Mutations in a nanobody designed against an Anaerofustis glutaredoxin domain-containing protein

Target sequence: MKVTIYGMHKCINCRETMELFDSKKISYDFIEITDSTTTMKEFLKYRDNEKLFEEVKKENKIGIPFFVFEDGFKTLDIDKAINVIENN

Starting nanobody sequence: QVQLVESGGGLVQAGGSLRLSCAASGRTSSSIRMGWFRQAQGKEREFVATISLRIGRTYYTNSVKGRFTISRDDATNTVYLQMNSLKPEDTAIYYCAALRGLGGDYGREVSDYNYWGQGTQVTVSS

The predicted pose of the binder on its target:
């Protein structure tokens, strides 16, 4: 199952997530949200509308890395994302 | 909620060593990263060191590389900062911080960290 990761390459937590996924041989696409206004707007559509971003917004955080699965499951929680992949 | 309690600060002569400890309690399993920041009088709080609780990778600000070591003990939920070859410019209040694994952002900014200790004073005399 493939997962899309929204993030930034300069983000330590995003790079460590990719390192961890690579070591576990997990297939993913990484979307650099600062690549273009299109990728930024794509991310912000989630950030502005999904309830899972509620606390992140209250804390004045961006909310990356962000995980979107092919079946529509979405999470900010790396442990939950890994569990979904490993328990399929 | 995570509570963080620093200890190990004090007065030390230049060239000396101190080991800071940060004991974490509460809902600690949700944190993916812990770090140390410091604030000298009249200056902004600045990044010192951080450690990934997942993979153990460490990052340091340039001025402390080779002198400071961040480490952890998972059994006691404690993170340490071993400070060697201390200089007067290391004088500051040192804060422990923890970063929650729910959209953790960059990982080296003050604003990225969710939980903070009260701080411990380190004073390095010439």
């Amino acid at each position: 199952m493939k997962v899309t990761i929204y993030g930034m390459h300069k983000c330590i937590n995003c790079r460590e997530t990719m390192e961890l996924f690579d070591s576990k041989k997990i297939s993913y696409d990484f979307i650099e949200i600062t690549d273009s206004t299109t990728t930024m707007k794509e991310f912000l559509k989630y950030r502005d509308n999904e309830k899972l971003f509620e606390e992140v917004k209250k804390e004045n955080k961006i909310g990356i890395p962000f995980f979107v699965f092919e079946d529509g499951f979405k999470t900010l929680d790396i442990d939950k994302a890994i569990n979904v992949i490993e328990n399929n | 909620q995570v509570q963080l309690v620093e200890s190990g600060g004090g007065l030390v002569q230049a060239g000396g060593s101190l080991r800071l400890s940060c004991a974490a309690s509460g809902r600690t399993s949700s944190s993916i990263r812990m770090g140390w920041f410091r604030q000298a009088q009249g200056k902004e709080r600045e990044f010192v060191a951080t450690i990934s609780l997942r993979i153990g990778r460490t990052y340091y600000t340039n001025s402390v590389k080779g002198r400071f070591t961040i480490s952890r003990d998972d059994a006691t939920n404690t993170v340490y900062l071993q400070m060697n070859s201390l200089k007067p410019e290391d004088t500051a209040i040192y804060y422990c911080a923890a970063l929650r694994g729910l959209g953790g952002d960059y990982g080296r900014e003050v604003s990225d960290y969710n939980y903070w200790g009260q701080g411990t004073q380190v004073t390095v005399s010439s």

The site on this glutaredoxin domain-containing protein spans a helix bearing Ile12, Asn13, Glu16 and Glu19, a stretch from Glu59 to Ile64, and a patch around Leu76, Asp77 and Asp79. The binder meets its many acidic groups with arginines from all three antigen-binding loops (CDR1 to CDR3), while CDR3 also bonds to the target backbone.

All structures and binding effects described here come from computation, not laboratory measurement. Numbering is sequential along each chain rather than by an antibody scheme. Mutations always belong to the binder, and each contact names the binder residue first and its target partner second.

(1) The Ser52Gly, Asp105Ser, Tyr106Phe variant is set against the starting design, and its predicted binding is far inferior. No reliable pose emerges. Originally, CDR2 Ser52 hydrogen-bonds to Glu16, CDR3 Asp105 bonds to the backbone of Ile62, Gly63 and Ile64, and Tyr106 rests against Lys10 and Cys11. Losing polar anchors in two loops may be responsible.

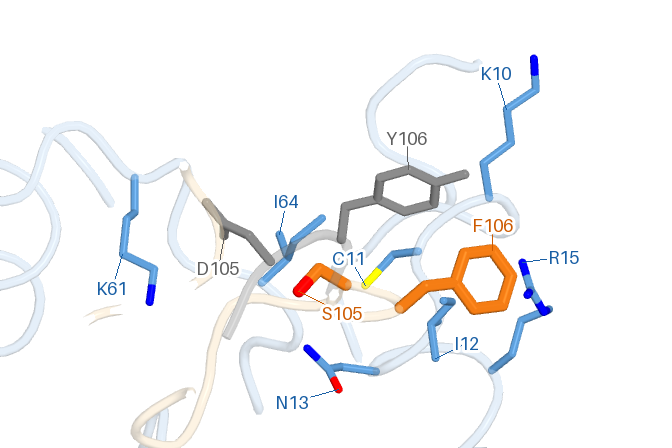
Asp105Ser and Tyr106Phe, overlaid on the earlier pose near Cys11 and Lys61, with old side chains gray, new ones orange and target residues blue. In every panel, a dashed line is a polar contact in that particular model; only those that persist from model to model count as bonds in the text.

(2) Carrying Arg54Ser, Tyr59Met and Arg100Lys, the binder is predicted to greatly underperform the starting design. The model cannot place it with confidence. Arg54 and Arg100 originally form salt bridges with Asp79 and Glu59, and Tyr59 lies against Ile12. Serine drops one charge and lysine shortens the other's reach, but their effects cannot be separated.

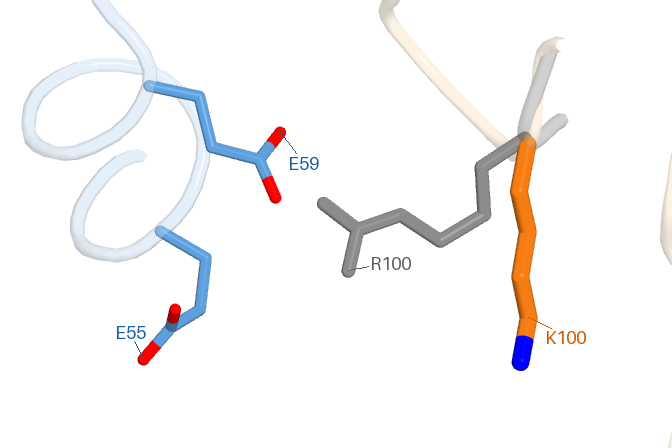
Arg100Lys, overlaid on the earlier pose beside target Glu55 and Glu59.

(3) With Tyr59Gln, Asp105Pro and Ser111Thr, predicted binding worsens sharply. The pose is again uncertain. Ser111 only grazes Lys61 in the starting design, so the likelier costs are the ring against Ile12 and the bonds of Asp105, since proline has neither a carboxylate nor a backbone NH.

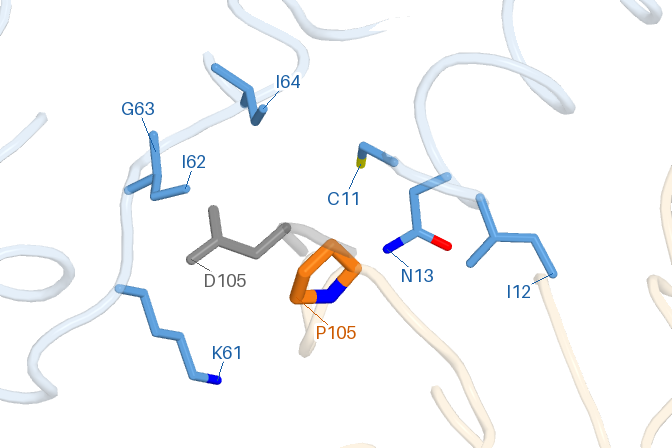
Asp105Pro near target Asn13 and Lys61 to Ile64.

(4) The Ser52Asn, Arg54Tyr, Gly104Ser variant proves far inferior to the starting design in predicted binding. No dependable pose is available to explain this. The backbone of Gly104 originally bonds to Asn13 and Ile64, where a side chain may not fit, although the CDR2 contacts with Glu16 and Asp79 are altered too.

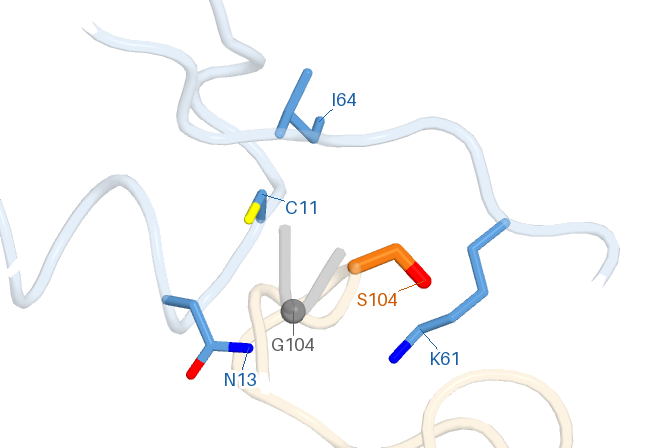
Gly104Ser, overlaid on the earlier pose near target Asn13 and Ile64.

(5) Carrying Leu102Gly and Asn114Asp in CDR3, the binder outperforms the starting design in modelled binding. Leu102 lay against Asp77, whereas glycine makes a backbone hydrogen bond with Leu76. Asp114 turns a hydrogen bond with Lys61 into a salt bridge, though it sits near the like-charged Glu59. These gains apparently outweigh backbone bonds lost to Ile64 and Lys61, and both mutations are kept.

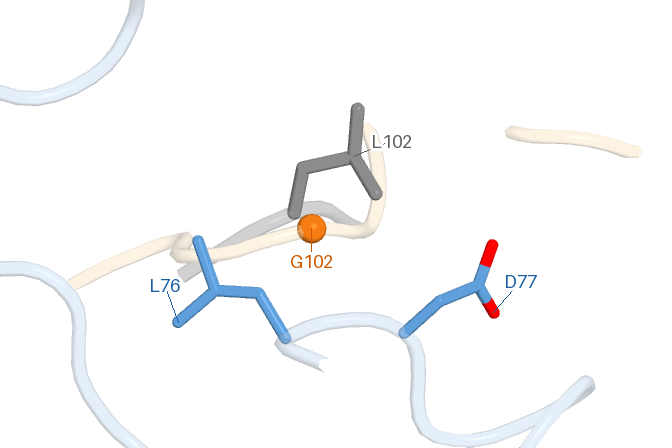
Leu102Gly beside target Leu76 and Asp77.

(6) With Ser52Asn, Gly101Ser and Arg108Thr added, predicted binding improves on the best design so far. The larger Asn52 retains the hydrogen bond to Glu16 and also presses against it. Ser101 offers a hydroxyl to Asp77 where glycine had no stable contact, and Thr108 touches Ile12 as arginine did. Better pairing with the acidic surface is a plausible cause, and all three are retained.

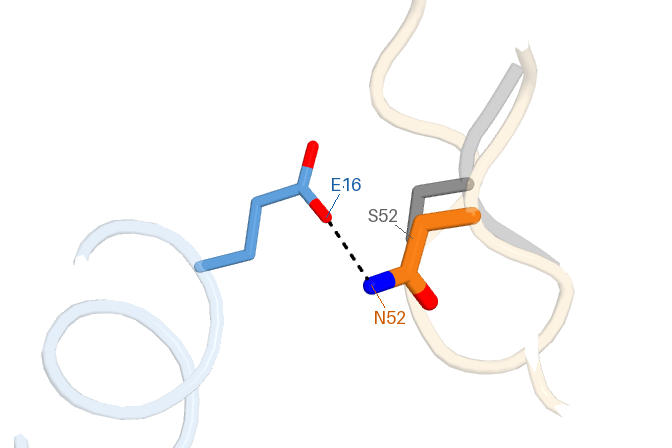
Ser52Asn beside target Glu16.

(7) Set against variant 6, the Arg54Tyr, Leu99Glu variant has far inferior predicted binding. Tyr54 trades the Asp79 salt bridge for packing against Leu20, Ile78, Asp79 and Ile82. Glu99 hydrogen-bonds to Asn13, which leucine only brushed. Both look reasonable locally, so the cost may lie in the bonds that CDR3 loses to Asp77, Lys61 and Asn13.

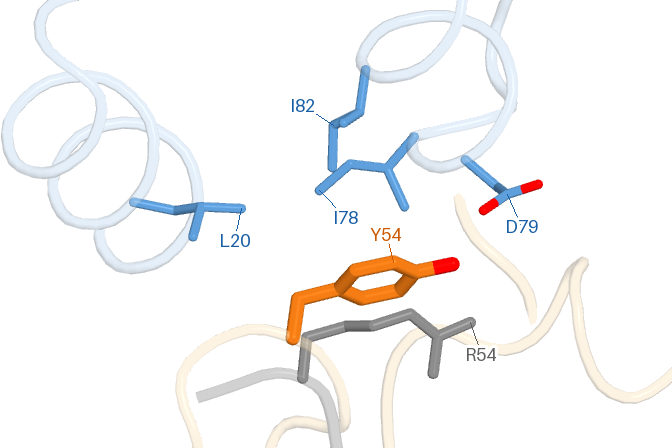
Arg54Tyr among target Leu20, Ile78, Asp79 and Ile82.

(8) Carrying Leu99Glu and Tyr106Asp, the binder is predicted to underperform variant 6. Glu99 again reaches Asn13. Asp106 keeps a backbone bond with Ile12 but gives up the one with Asn13, along with the ring's packing against Met8, Lys10 and Cys11. In this combination, little seems to offset the lost surface.

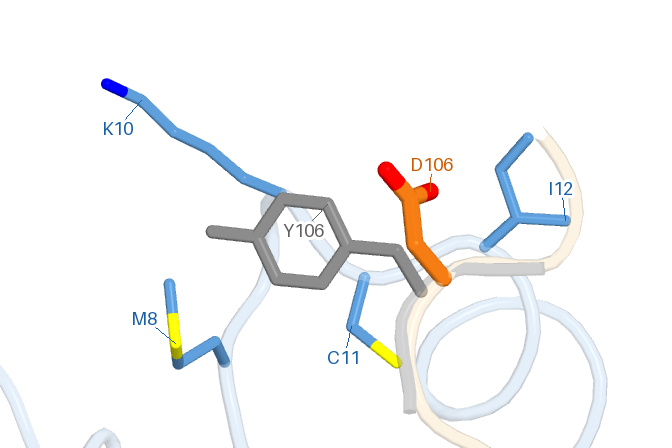
Tyr106Asp near target Met8, Lys10, Cys11 and Ile12.

(9) With Arg54Tyr and Tyr106Asp together, predicted binding improves on variant 6. Tyr54 leaves the salt bridge to cover hydrophobic Leu20, Ile78 and Ile82, while Asp106, lacking the old ring contacts, touches Ile12 and bonds to its backbone. In CDR1, Ser30 gains Asp77 and Asp79, and Ile32 gains Asn13. Each mutation fared poorly alongside Leu99Glu, so the benefit appears to depend on context. Both are carried forward.

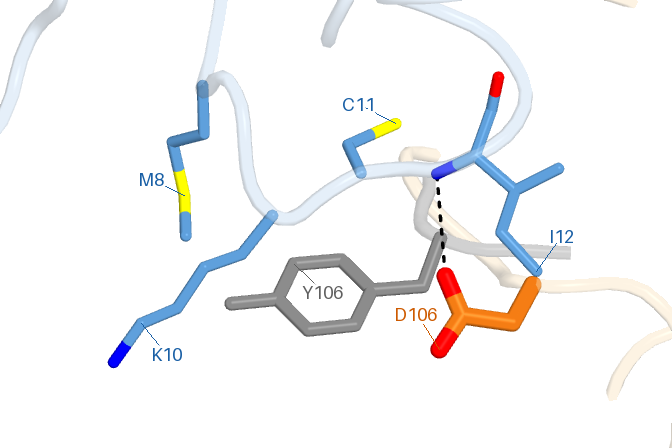
Tyr106Asp with target Met8, Lys10, Cys11 and Ile12.

(10) The Ser30Asp, Ile32Val, Gly104Val variant is far inferior to variant 9 in computed binding. Asp30 abandons Asp77 and Asp79, probably through charge repulsion, and the shorter Val32 no longer reaches Asn13. Val104 loses glycine's backbone bond with Ile64, consistent with limited room there.

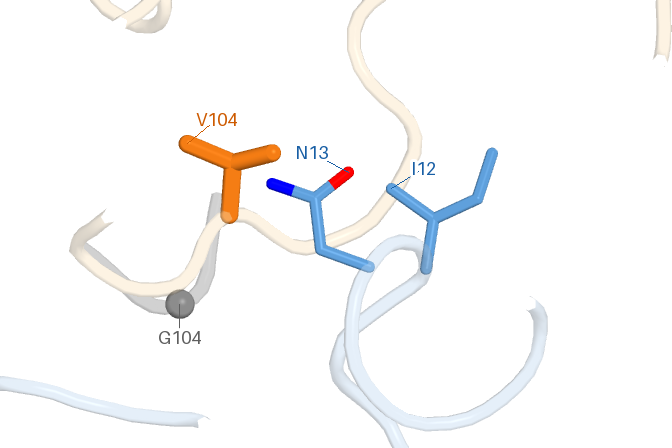
Gly104Val near target Ile12 and Asn13, with the old binder overlaid on the new pose.

(11) Carrying Ser101Tyr and Gly102Tyr, the binder is expected to greatly underperform variant 9. There, Ser101 bonds to the backbone of Leu76 and Ile78, and Gly102 to that of Gly63 and Ile64. Tyr101 makes only glancing contacts, while Tyr102 leans on Asn13, Pro65 and Ile78. The rings seem to hold the loop away from its backbone partners.

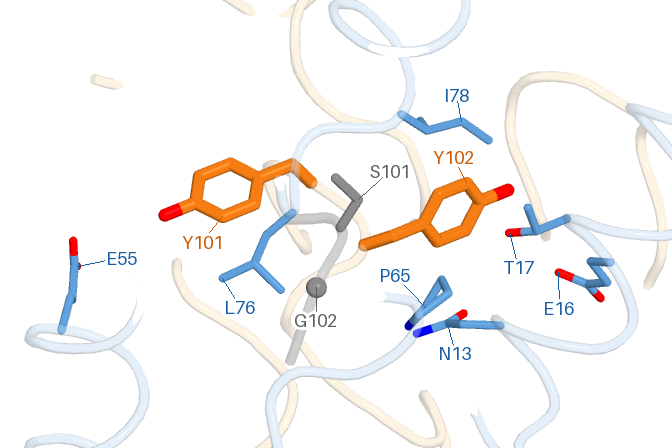
Ser101Tyr and Gly102Tyr near target Asn13, Pro65, Leu76 and Ile78.

(12) With Ile55Arg and Asp105Glu, predicted binding falls steeply from variant 9. Arg55 keeps Leu20 and bonds to Ser23, but loses isoleucine's packing against Glu16 and Glu19. Glu105 no longer forms a salt bridge with Lys61, and Gly103 loses backbone bonds with Gly63 and Ile64. Side-chain length may matter as much as charge here.

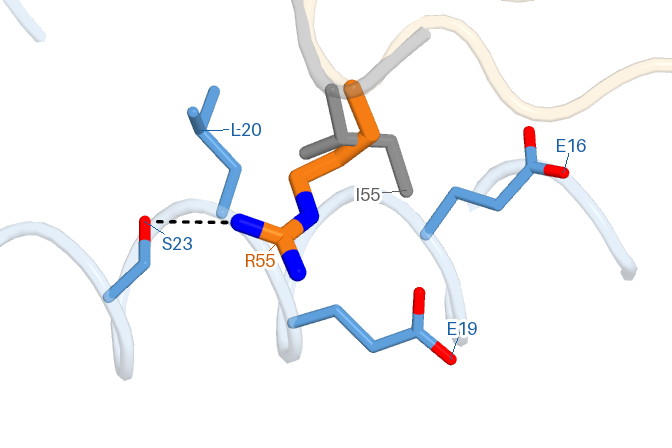
Ile55Arg near target Glu16, Glu19, Leu20 and Ser23.

(13) Against variant 9, the Gly102Thr, Asp112Lys variant has far inferior modelled binding. Thr102 forfeits the backbone bonds with Gly63 and Ile64, merely skimming Leu76 and Asp77, and the binder shifts. Position 112 hardly meets Lys61 before or after, so crowding by the branched threonine is the likelier cause.

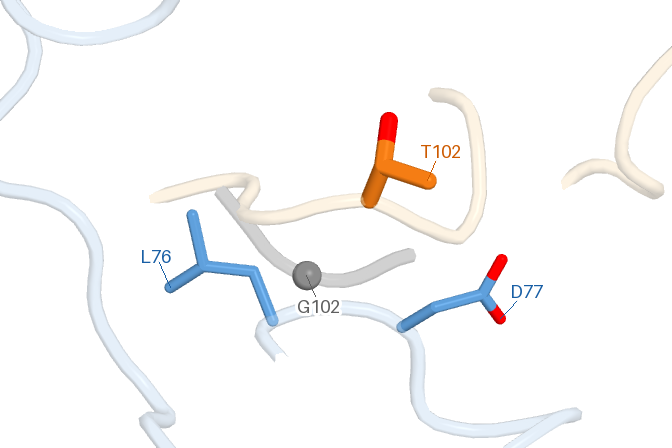
Gly102Thr near target Leu76 and Asp77, with the old binder overlaid on the new pose.

(14) Carrying Ser30Arg, Arg33Lys and Ser101Arg, the binder is predicted to fall far short of variant 9. Its placement is unreliable. Added positive charge might seem suited to an acidic site, but arginines may be too large to replace serines bonded around Leu76 to Asp79. Lysine may also fail to reproduce the dual hold of Arg33 on Asn13 and Glu16.

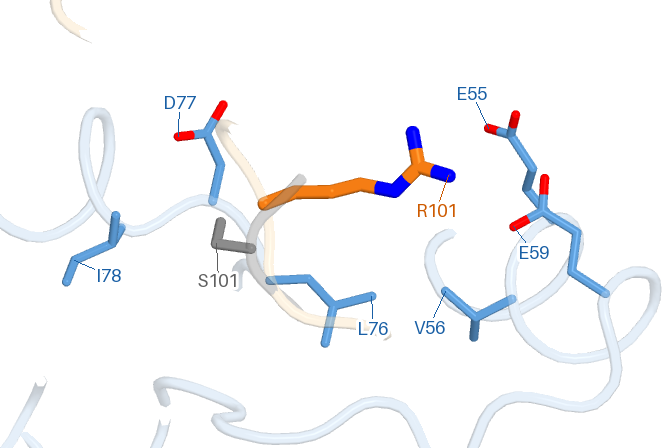
Ser101Arg near target Glu55, Glu59 and Leu76 to Ile78.

(15) With Leu99Thr, Gly103Tyr and Asp114Glu, computed binding worsens greatly relative to variant 9. Tyr103 exchanges backbone bonds with Ile62, Gly63 and Ile64 for packing against Glu55 and Val56. Glu114 loses the Lys61 salt bridge, and Thr99 loses leucine's faint contacts. Aromatic packing again seems a poor substitute for backbone pairing.

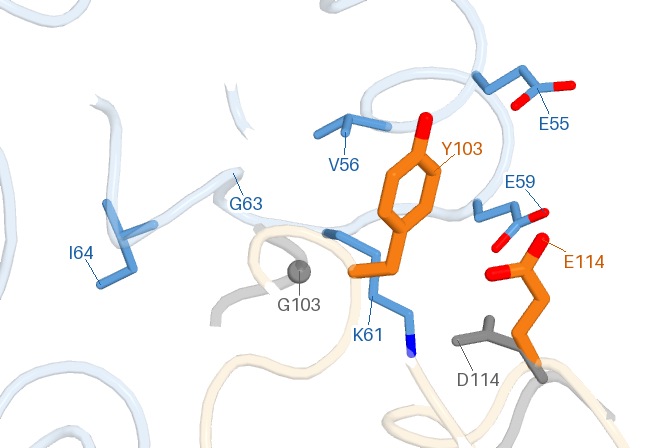
Gly103Tyr and Asp114Glu near target Glu55, Val56, Lys61 and Ile64.

(16) The Ser29Thr, Leu99Glu, Gly107Leu variant is superior to variant 9 in predicted binding. Thr29, like serine, only grazes Asp77. Glu99 adds its hydrogen bond to Asn13, and Leu107 supplies a hydrophobic partner for Ile12 where glycine had none, although Tyr59 loses that contact. The same Glu99 bond appeared in two weaker variants, so it cannot alone explain the gain. All three are kept.

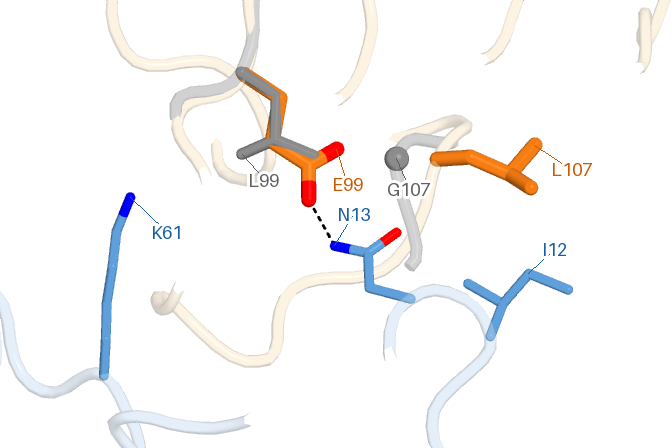
Leu99Glu and Gly107Leu near target Ile12, Asn13 and Lys61.

(17) Carrying Ile55Tyr, Arg57Asp and Arg100Trp, the binder is predicted to greatly underperform variant 16. No trustworthy pose results. The mutations remove the salt bridges of Arg57 with Glu16 and Glu19 and of Arg100 with Glu59, and enlarge the residue against Leu20. Placing aspartate near two glutamates probably compounds the loss.

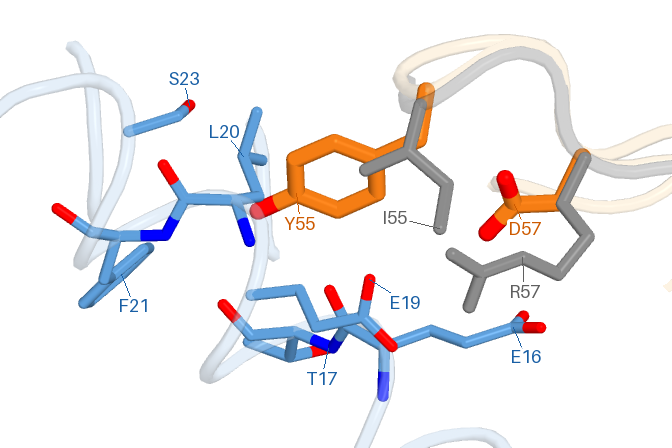
Ile55Tyr and Arg57Asp, overlaid on the earlier pose near target Glu16, Glu19 and Leu20.

(18) With Asn52His, Gly102His and Gly103Glu, predicted binding drops far below variant 16. His52 leaves Glu16 for Asn13, and His102 bonds to Asn13 instead of Ile64. Glu103 still reaches the backbone of Ile62 and Gly63, but glycine's backbone-to-backbone pairing is gone. The added bulk appears to disturb both loops.

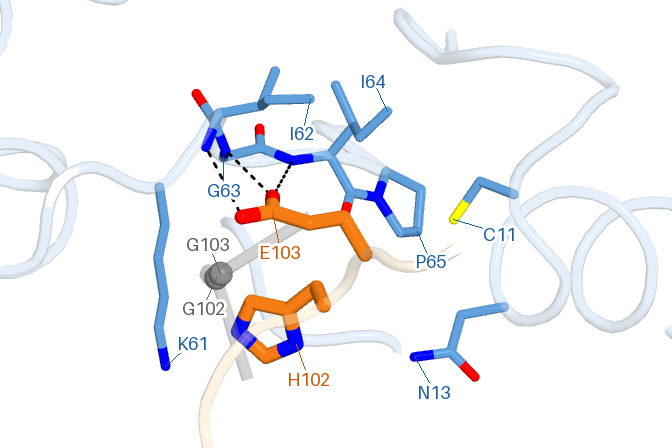
Gly102His and Gly103Glu near target Asn13 and Lys61 to Ile64, with the old binder overlaid on the new pose.

(19) The Tyr54Phe, Leu107Thr variant is inferior to variant 16 in expected binding. Phe54 preserves the packing against Leu20, Ile78, Asp79 and Ile82 but lacks the hydroxyl that bonds to Asp79. Thr107 still touches Ile12, with a smaller, more polar side chain. Either change could account for the decline.

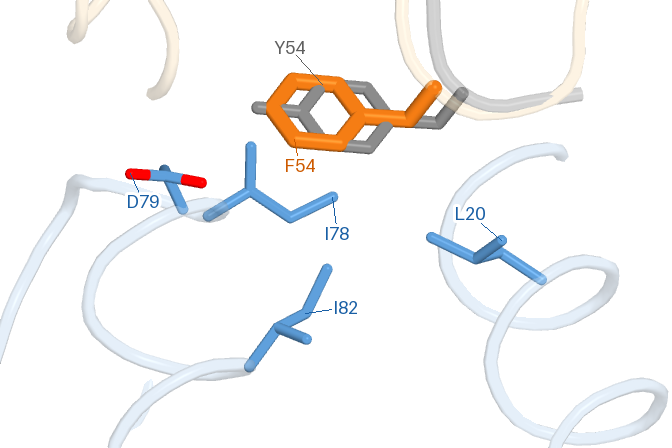
Tyr54Phe among target Leu20, Ile78, Asp79 and Ile82.

The best design overall is variant 16, which accumulates the mutations of variants 5, 6, 9 and 16. It has a confidently modelled interface and is predicted to bind far better than the starting design.

Final nanobody sequence: QVQLVESGGGLVQAGGSLRLSCAASGRTTSSIRMGWFRQAQGKEREFVATINLYIGRTYYTNSVKGRFTISRDDATNTVYLQMNSLKPEDTAIYYCAAERSGGGDDLTEVSDYDYWGQGTQVTVSS

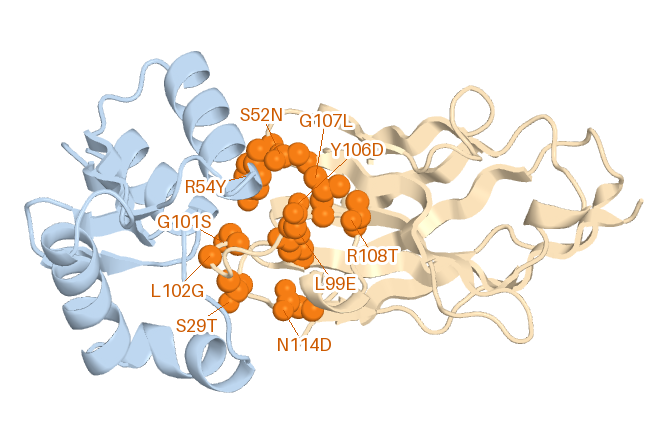
The final complex, with the target pale blue, the binder pale orange and side chains that differ from the start as orange spheres.

The predictions favor a compact CDR3 tip, with Gly102, Gly103 and Gly104 pairing with the target backbone from Ile62 to Ile64. Around it, they favor small hydroxyl side chains at binder positions 30 and 101 for the Leu76 to Asp79 patch, and aspartates at 105 and 114 for Lys61. Binder Arg33, Arg57 and Arg100 complement target Glu16, Glu19 and Glu59, while Asn52 and Tyr59 add hydrogen bonds to Glu16. In the final combination, Tyr54 and Ile55 cover the hydrophobic surface around Leu20, Leu107 meets Ile12, and Ile32 and Glu99 meet Asn13.

The predictions disfavor bulk at binder positions 101 to 104, acids facing target carboxylates at 30 or 57, and lengthening the two aspartates that meet Lys61. Because every variant combines mutations, these preferences are inferences, and Arg54Tyr, Leu99Glu and Tyr106Asp show that the same mutation can accompany a predicted gain or loss depending on its partners.